Q: How can a small helical binder cover a site where oily and aromatic side chains lie among positively charged arginines and lysines? The target is a bacterial oxidative damage protection protein, and the binder is a 69-residue minibinder.

Target: MPDVTCVRCGQTRAGFERPPFPGAIGARIVAEVCQSCWGDWLKQQTMLINHYGLNVRDQRAKEFLYGELEKFLFTSAPQS

Starting binder: NKLKEEAFKQVFLFAILQIDDEEAEKRLLKLLREVAEEIPDDASEEEILKAFMRVATDFIAKYMEEQSD

Predicted structure:
């Protein structure tokens, strides 16, 4: 597995061999996010869906979750 | 066993956000169940996640190609 210097945790750890998404966001994740932080996001995603009762087929829910993904992985030094 | 169940749910939810097609979701669910049977019971959490993610990302990539002629 290729190593990546993860923008979320700051450590150099194993990353993905292939993008988890097609397109630019997937390429960014492969380049910038380790497997451990991706796994943490998947746990967070599940929690958000359950907590808010999200219907993942609803476009608003998808947009919410994609926004939360970006915040979790790429802006995860929150001041609040 | 619990690690497999959690990873399965997590990867499936991640995948269905990108797939807006109940029939495709059913096909993916079947594939993930088949992969779960093949993963050794003593596999690490990392190995389990890697196996499910490989199947899901491959499926999503093919699905998206079919959608974006």
């Amino acid at each position: 597995m290729p190593d990546v210097t993860c923008v979320r945790c700051g450590q150099t750890r194993a990353g993905f061999e292939r993008p988890p998404f097609p397109g630019a966001i997937g390429a960014r994740i492969v380049a910038e996010v380790c497997q451990s932080c991706w796994g943490d996001w998947l746990k967070q995603q599940t929690m958000l869906i359950n907590h808010y009762g999200l219907n993942v087929r609803d476009q608003r829910a998808k947009e919410f979750l994609y926004g939360e993904l970006e915040k979790f992985l790429f802006t995860s030094a929150p001041q609040s | 066993n619990k690690l497999k169940e959690e990873a399965f749910k997590q990867v499936f939810l991640f995948a269905i956000l990108q797939i807006d097609d109940e029939e495709a979701e059913k096909r993916l669910l079947k594939l993930l169940r088949e992969v779960a049977e093949e993963i050794p019971d003593d596999a690490s959490e990392e190995e389990i996640l890697k196996a499910f993610m490989r199947v899901a990302t491959d499926f999503i990539a093919k699905y998206m190609e079919e959608q974006s002629d």

A: It has to bury the oily surface while giving the charges partners or water. Its first and third helices make most of the contact. All structures and binding effects here are computed predictions, not measurements.

Q: What does the binder variant A7V/L17M/E46Q do?

A: In the first helix, L17 lies against target Q45, V56, K62 and L65, with a backbone hydrogen bond to Y66. Binder A7 and E46 have no steady partners. Predicted binding is stronger, making this the best design so far. M17 rests on target V56, L65 and Y66, binder Q18 gains a hydrogen bond to that tyrosine, and Q46 meets target S36. Flexible methionine may fit the patch better, though no swap is isolated.

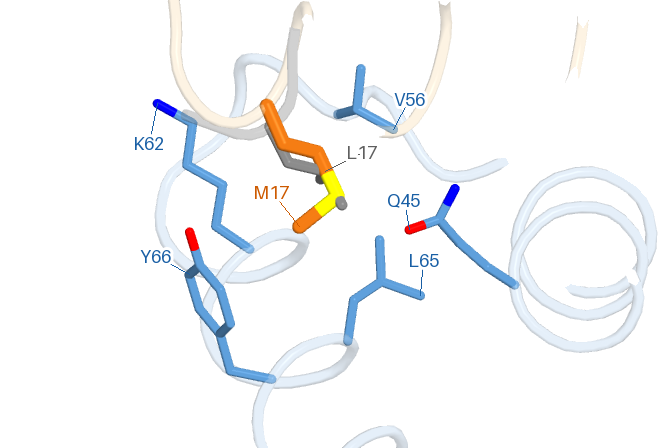
L17M beside target V56, L65 and Y66, with the old side chain gray, the new one orange and target residues blue. In every panel, a dashed line is a polar contact in that particular model; the text follows the consensus of the predictions, so the two can differ.

Q: Building on that, what about V11P/L13V/M17V?

A: V11 grazes target L42, L13 covers target T46 and I49, and M17 occupies the patch just described. Computed binding drops sharply, so the swaps are discarded. No reliable bound arrangement emerges. Proline may disrupt the first helix, and the valines shorten two contacting side chains.

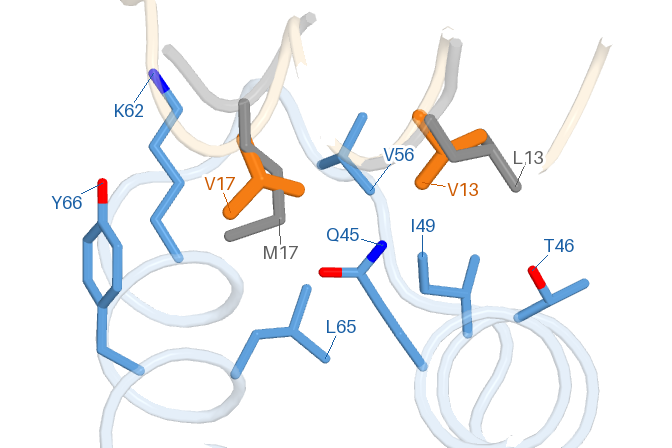
M17V and L13V near target T46, I49, V56 and Y66.

Q: And E45D/M53Q/D58S, in the third helix?

A: E45 and D58 form salt bridges with target K43 and R18 respectively, while M53 touches target F16, P20 and W38. Predicted binding is about the same, and nothing is kept. D45 holds its bridge, S58 barely reaches the arginine, and Q53 hydrogen-bonds to target W38, perhaps offsetting the lost charge pair.

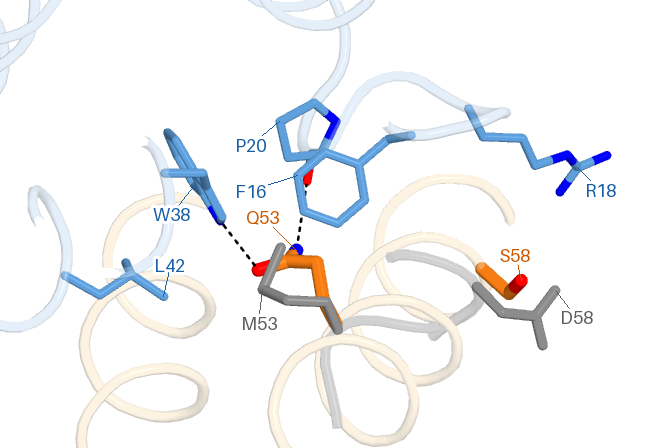
M53Q and D58S near target F16, R18 and W38.

Q: What happens with K9Y/K50A/T57I?

A: K9 has no steady contact, K50 brushes target M1 and Q35, and T57 sits on target P20. The variant is expected to enhance affinity and becomes the best design so far. Y9 reaches target T46, and I57 spreads across target F16, R18 and P20. Either could help by burying more nonpolar surface.

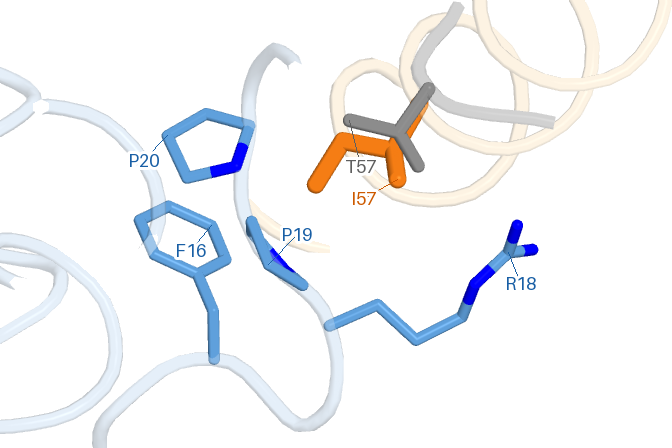
T57I against target F16, R18, P19 and P20.

Q: With those in place, how does Y9R/I16V/F59V fare?

A: Y9 touches target T46, I16 touches target V56, and F59 has no steady partner. Computed binding hardly moves, so the design stays as it was. R9 loses the contact and V16 shifts to target R57, suggesting some tolerance at these positions.

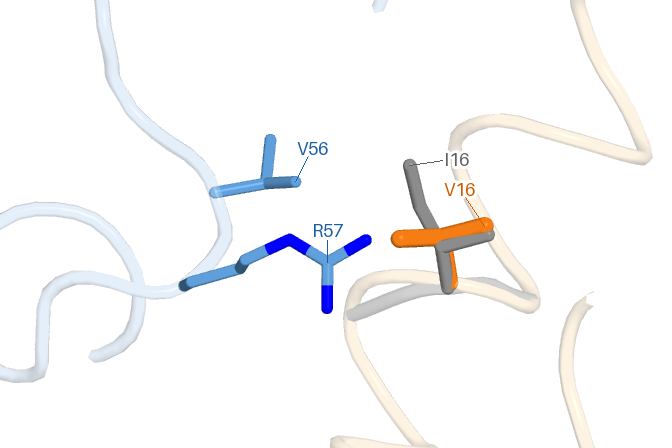
I16V beside target V56 and R57.

Q: What about Q10K/V11L/I57Y?

A: Q10 lies on target L42 and K43, V11 skims that leucine, and I57 meets the target loop around P20. Predicted binding is much weaker. Y57 stretches along target residues 18 to 22, while binder F14 loses target P20 and binder M17 loses target V56. The large ring may displace its neighbours.

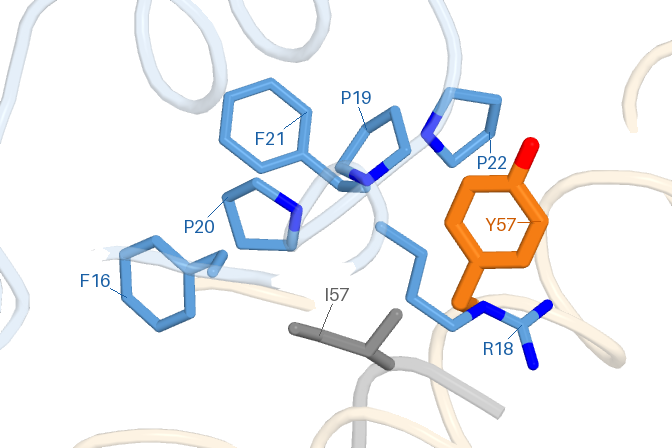
I57Y beside target F16 and the loop from R18 to P22.

Q: And L13I/F14Y/I60V?

A: L13 covers target T46 and I49, F14 nestles among target P20, F21, W38 and L42, and I60 grazes target P20 and P22. Expected affinity is essentially unchanged, and the swaps are left behind. I13 moves to target Q45 and V56. Y14 hydrogen-bonds to the backbone of target P20, as does binder Q18, which gives up target Y66. Gains and losses plausibly cancel.

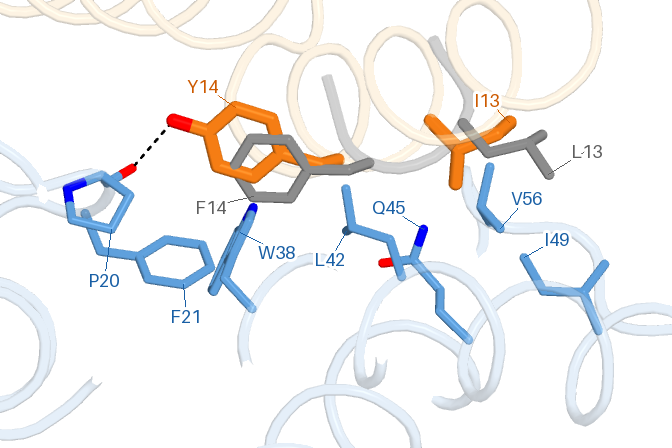
F14Y and L13I near target P20, F21, W38 and I49.

Q: What comes of M17F/Q46K/M53L?

A: M17 contacts target V56, K62, L65 and Y66, Q46 brushes target Q35 and S36, and M53 rests on target F16 and W38. Computed binding goes down. L53 keeps both partners, but F17 loses target V56, K46 approaches target R13, and binder D20 loses its bridge to target K62. Both the rigid ring and charge repulsion could contribute.

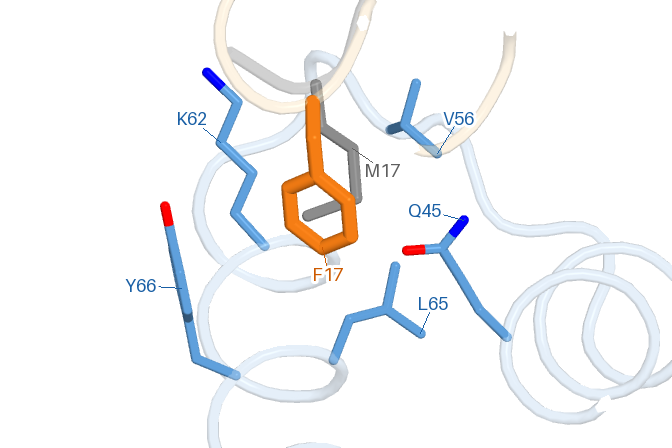
M17F among target V56, K62, L65 and Y66.

Q: How about I16L/L49D/I57Y?

A: I16 touches target V56, L49 lightly meets target Q35, G39 and L42, and I57 covers target F16, R18 and P20. This is expected to reduce affinity greatly. L16 keeps its partner, D49 has none, and Y57 slides toward target F21 and P22. Tyrosine again looks too bulky, and a charge near oily surface may add a cost.

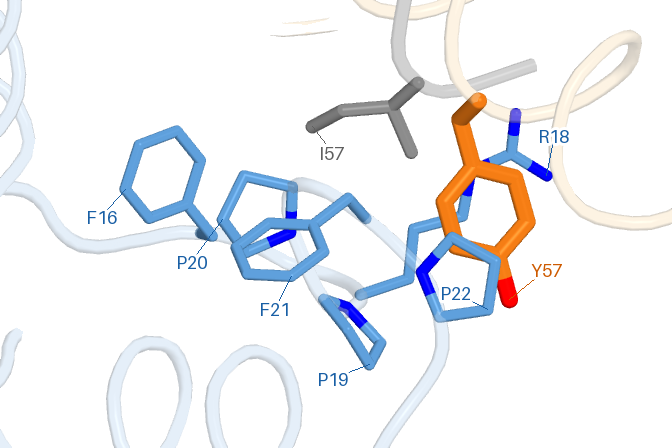
I57Y near target P19, P20, F21 and P22.

Q: What does Y9R/D20P/D69Q do?

A: Y9 leans on target T46, the loop residue D20 pairs with target K62, and D69 has no steady contact. Predicted binding stays level, and nothing carries forward. R9 loses its contact and the new proline only grazes the lysine, so that salt bridge appears dispensable.

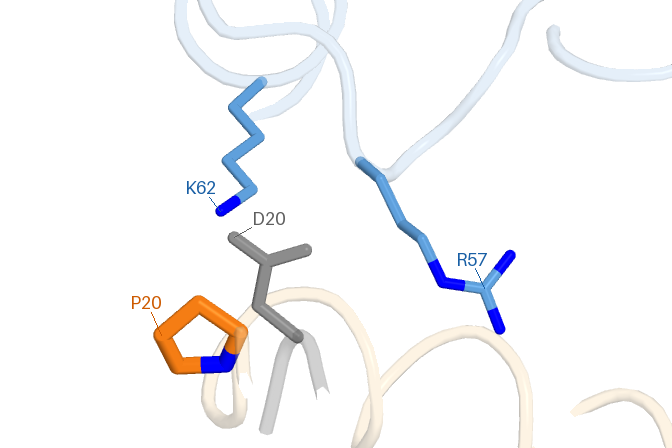
D20P near target R57 and K62.

Q: And F59V/A61E/D69Q?

A: Of these, only A61 in the third helix reaches the target, just brushing its R18. Computed binding goes up, and this is now the best design so far. E61 forms a salt bridge with that arginine. Charge pairing is the likely reason, since V59 and Q69 make no steady contact and each appears in an earlier variant with little effect.

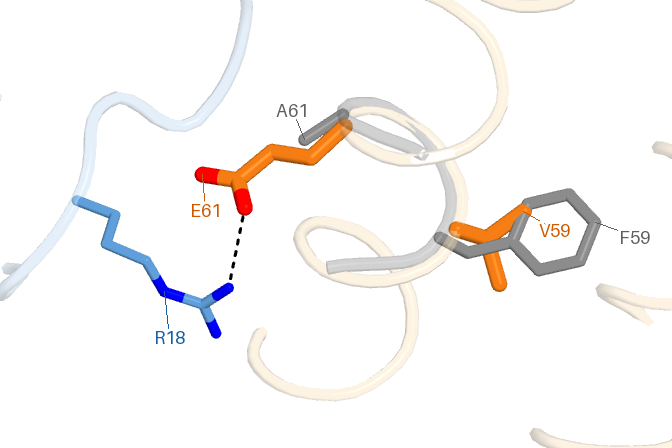
A61E and F59V, shown with target R18.

Q: From there, what about F14Y/E45D/M53W?

A: F14 sits among target P20, F21, W38 and L42, E45 pairs with target K43, and M53 touches target F16 and W38. Predicted binding is far weaker. Y14 bonds to the target P20 backbone but leaves target F21, D45 loses the bridge, and W53 adds contact with target P20. The first two swaps are tolerated in other combinations, which points toward crowding by tryptophan.

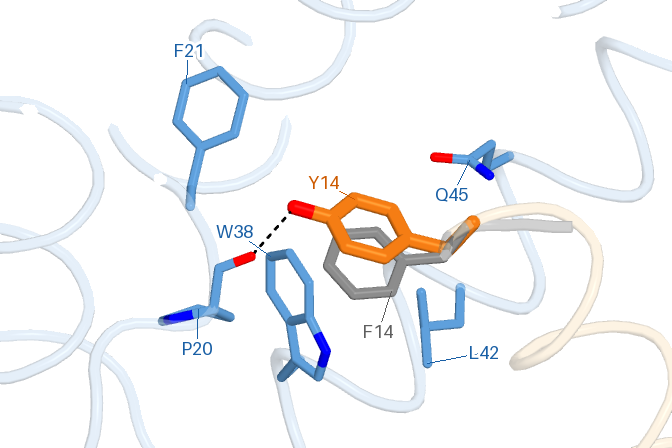
F14Y among target P20, F21, W38, L42 and Q45.

Q: How does L13W/E45D/I57S compare?

A: L13 covers target T46 and I49, E45 bridges to target K43, and I57 now lies on target R18 and P20. The swaps are expected to reduce affinity. W13 meets target I49 and V56, D45 scarcely reaches the lysine, and S57 retains only the proline. Serine probably buries too little, while tryptophan may push binder Y9 off target T46.

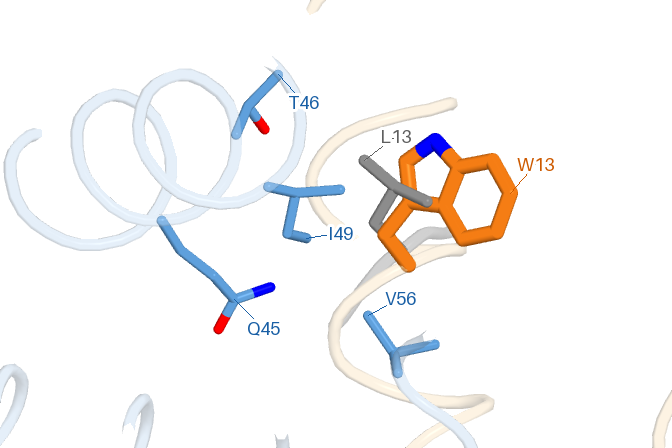
L13W near target T46, I49 and V56.

Q: What about Q10D/M53L/I57W?

A: Q10 touches target L42 and K43, M53 target F16 and W38, and I57 target R18 and P20. Computed binding falls steeply. D10 hydrogen-bonds to target T46 and W57 to the target P20 backbone, yet binder F14 loses that proline and binder Q18 loses target F21. New hydrogen bonds seemingly cannot repay the disturbed packing.

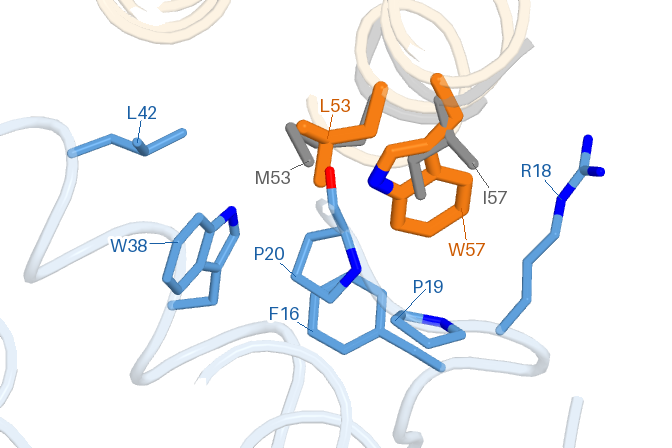
I57W and M53L near target F16, P20 and W38.

Q: And D20E/E25A/E45W?

A: At this stage D20 and E25 both pair with target R57, and E45 with target K43. There is no clear change in predicted binding, so none is adopted. A25 loses its bridge, but E20 pairs with target K62 and W45 lies across target S36, G39 and K43. These contacts seem exchangeable.

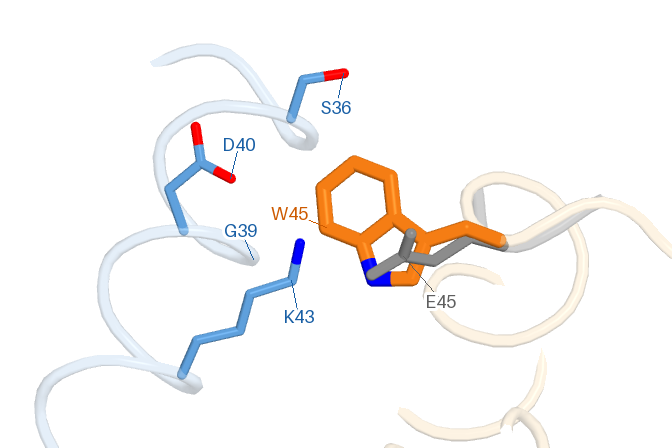
E45W beside target S36, G39, D40 and K43.

Q: What happens with Q10V/V11W/L13D?

A: Together, Q10, V11 and L13 face the target helix bearing L42, K43, T46 and I49. A large loss of affinity is expected. V10 keeps only target L42, D13 keeps only target I49, and W11 reaches target L42 and W38, the latter lost by binder M53. Aspartate against an oily side chain is probably costly, and tryptophan may intrude.

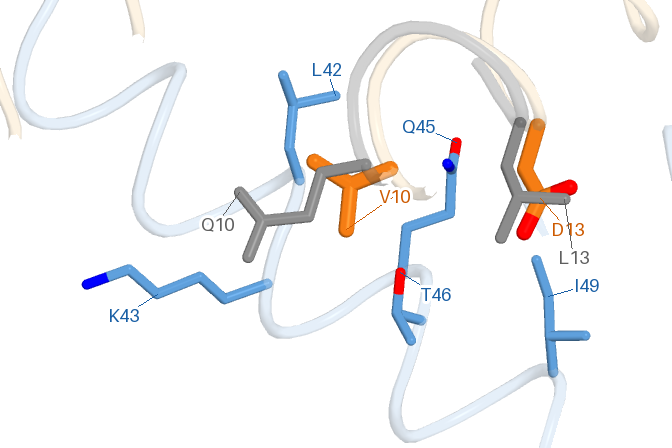
Q10V and L13D near target L42, K43, T46 and I49.

Q: How about L49M/M53I/I57V?

A: L49 skims target Q35, G39 and L42, M53 rests on target F16 and W38, and I57 on target R18 and P20. Predicted binding weakens greatly. M49 settles more fully against the target helix, but I53 loses target W38 and V57 loses target R18. The shorter branched side chains may lack the necessary reach.

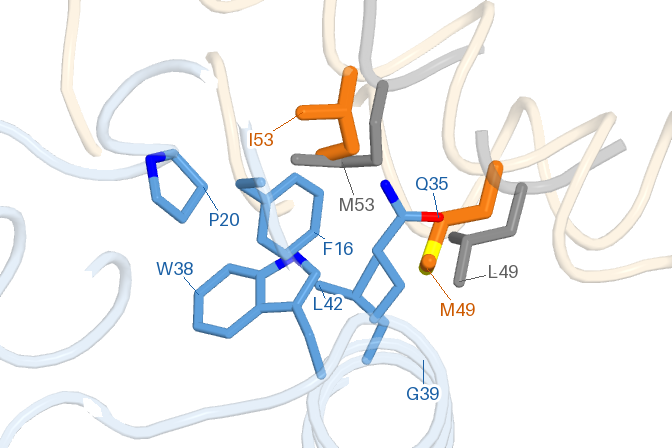
L49M and M53I near target F16, Q35, W38 and L42.

Q: And L13P/E61L/M64I?

A: L13 covers target T46 and I49, E61 pairs with target R18, and M64 touches target P22. Computed binding goes down. P13 makes only glancing contact, L61 touches the arginine without a charge to match it, and I64 keeps its partner. A strained helix and the lost bridge are both plausible causes.

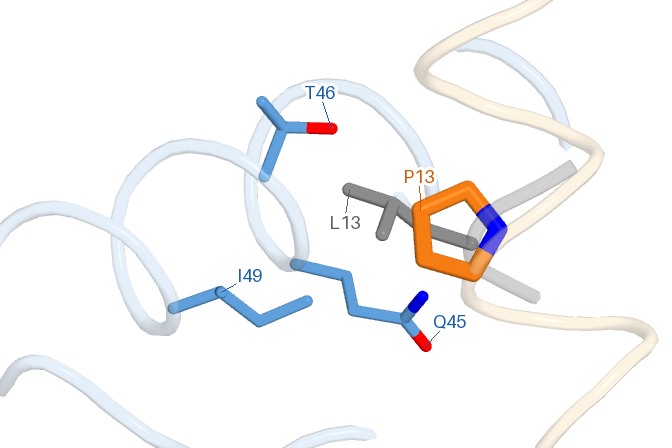
L13P beside target Q45, T46 and I49.

Q: Which design comes out best overall?

A: The one combining A7V/L17M/E46Q, K9Y/K50A/T57I and F59V/A61E/D69Q. Its predicted binding is much stronger than that of the starting binder, and its interface is modelled with confidence.

Final binder: NKLKEEVFYQVFLFAIMQIDDEEAEKRLLKLLREVAEEIPDDASEQEILAAFMRVAIDVIEKYMEEQSQ

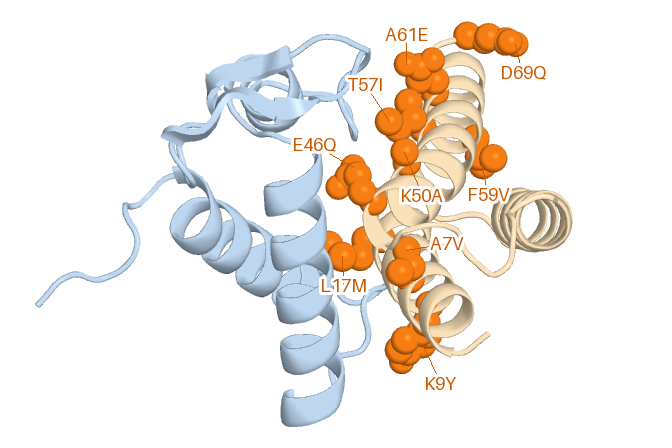
The final complex, with the target pale blue, the binder pale orange and the changed side chains as orange spheres.

Q: So what does this target want from a binder?

A: The predictions favor a closely fitted nonpolar core, though grouped swaps leave individual preferences uncertain. In the binder's first helix, that means leucine or isoleucine at 13, an aromatic ring at 14 near target P20 and W38, and methionine at 17 against target V56, L65 and Y66. In the third, it means a slender side chain at 53, methionine or glutamine, on target F16 and W38, and isoleucine at 57 on target P20.

Around that core they favor acidic partners for the target's positive charges, especially glutamate at 61 facing target R18, while the bridges from binder positions 20, 25, 45 and 58 look replaceable. They disfavor variants with proline inside the first helix, aspartate at 13 or 49, lysine at 46, a smaller residue at 57, or large rings at 53 or 57, even when those rings add contacts.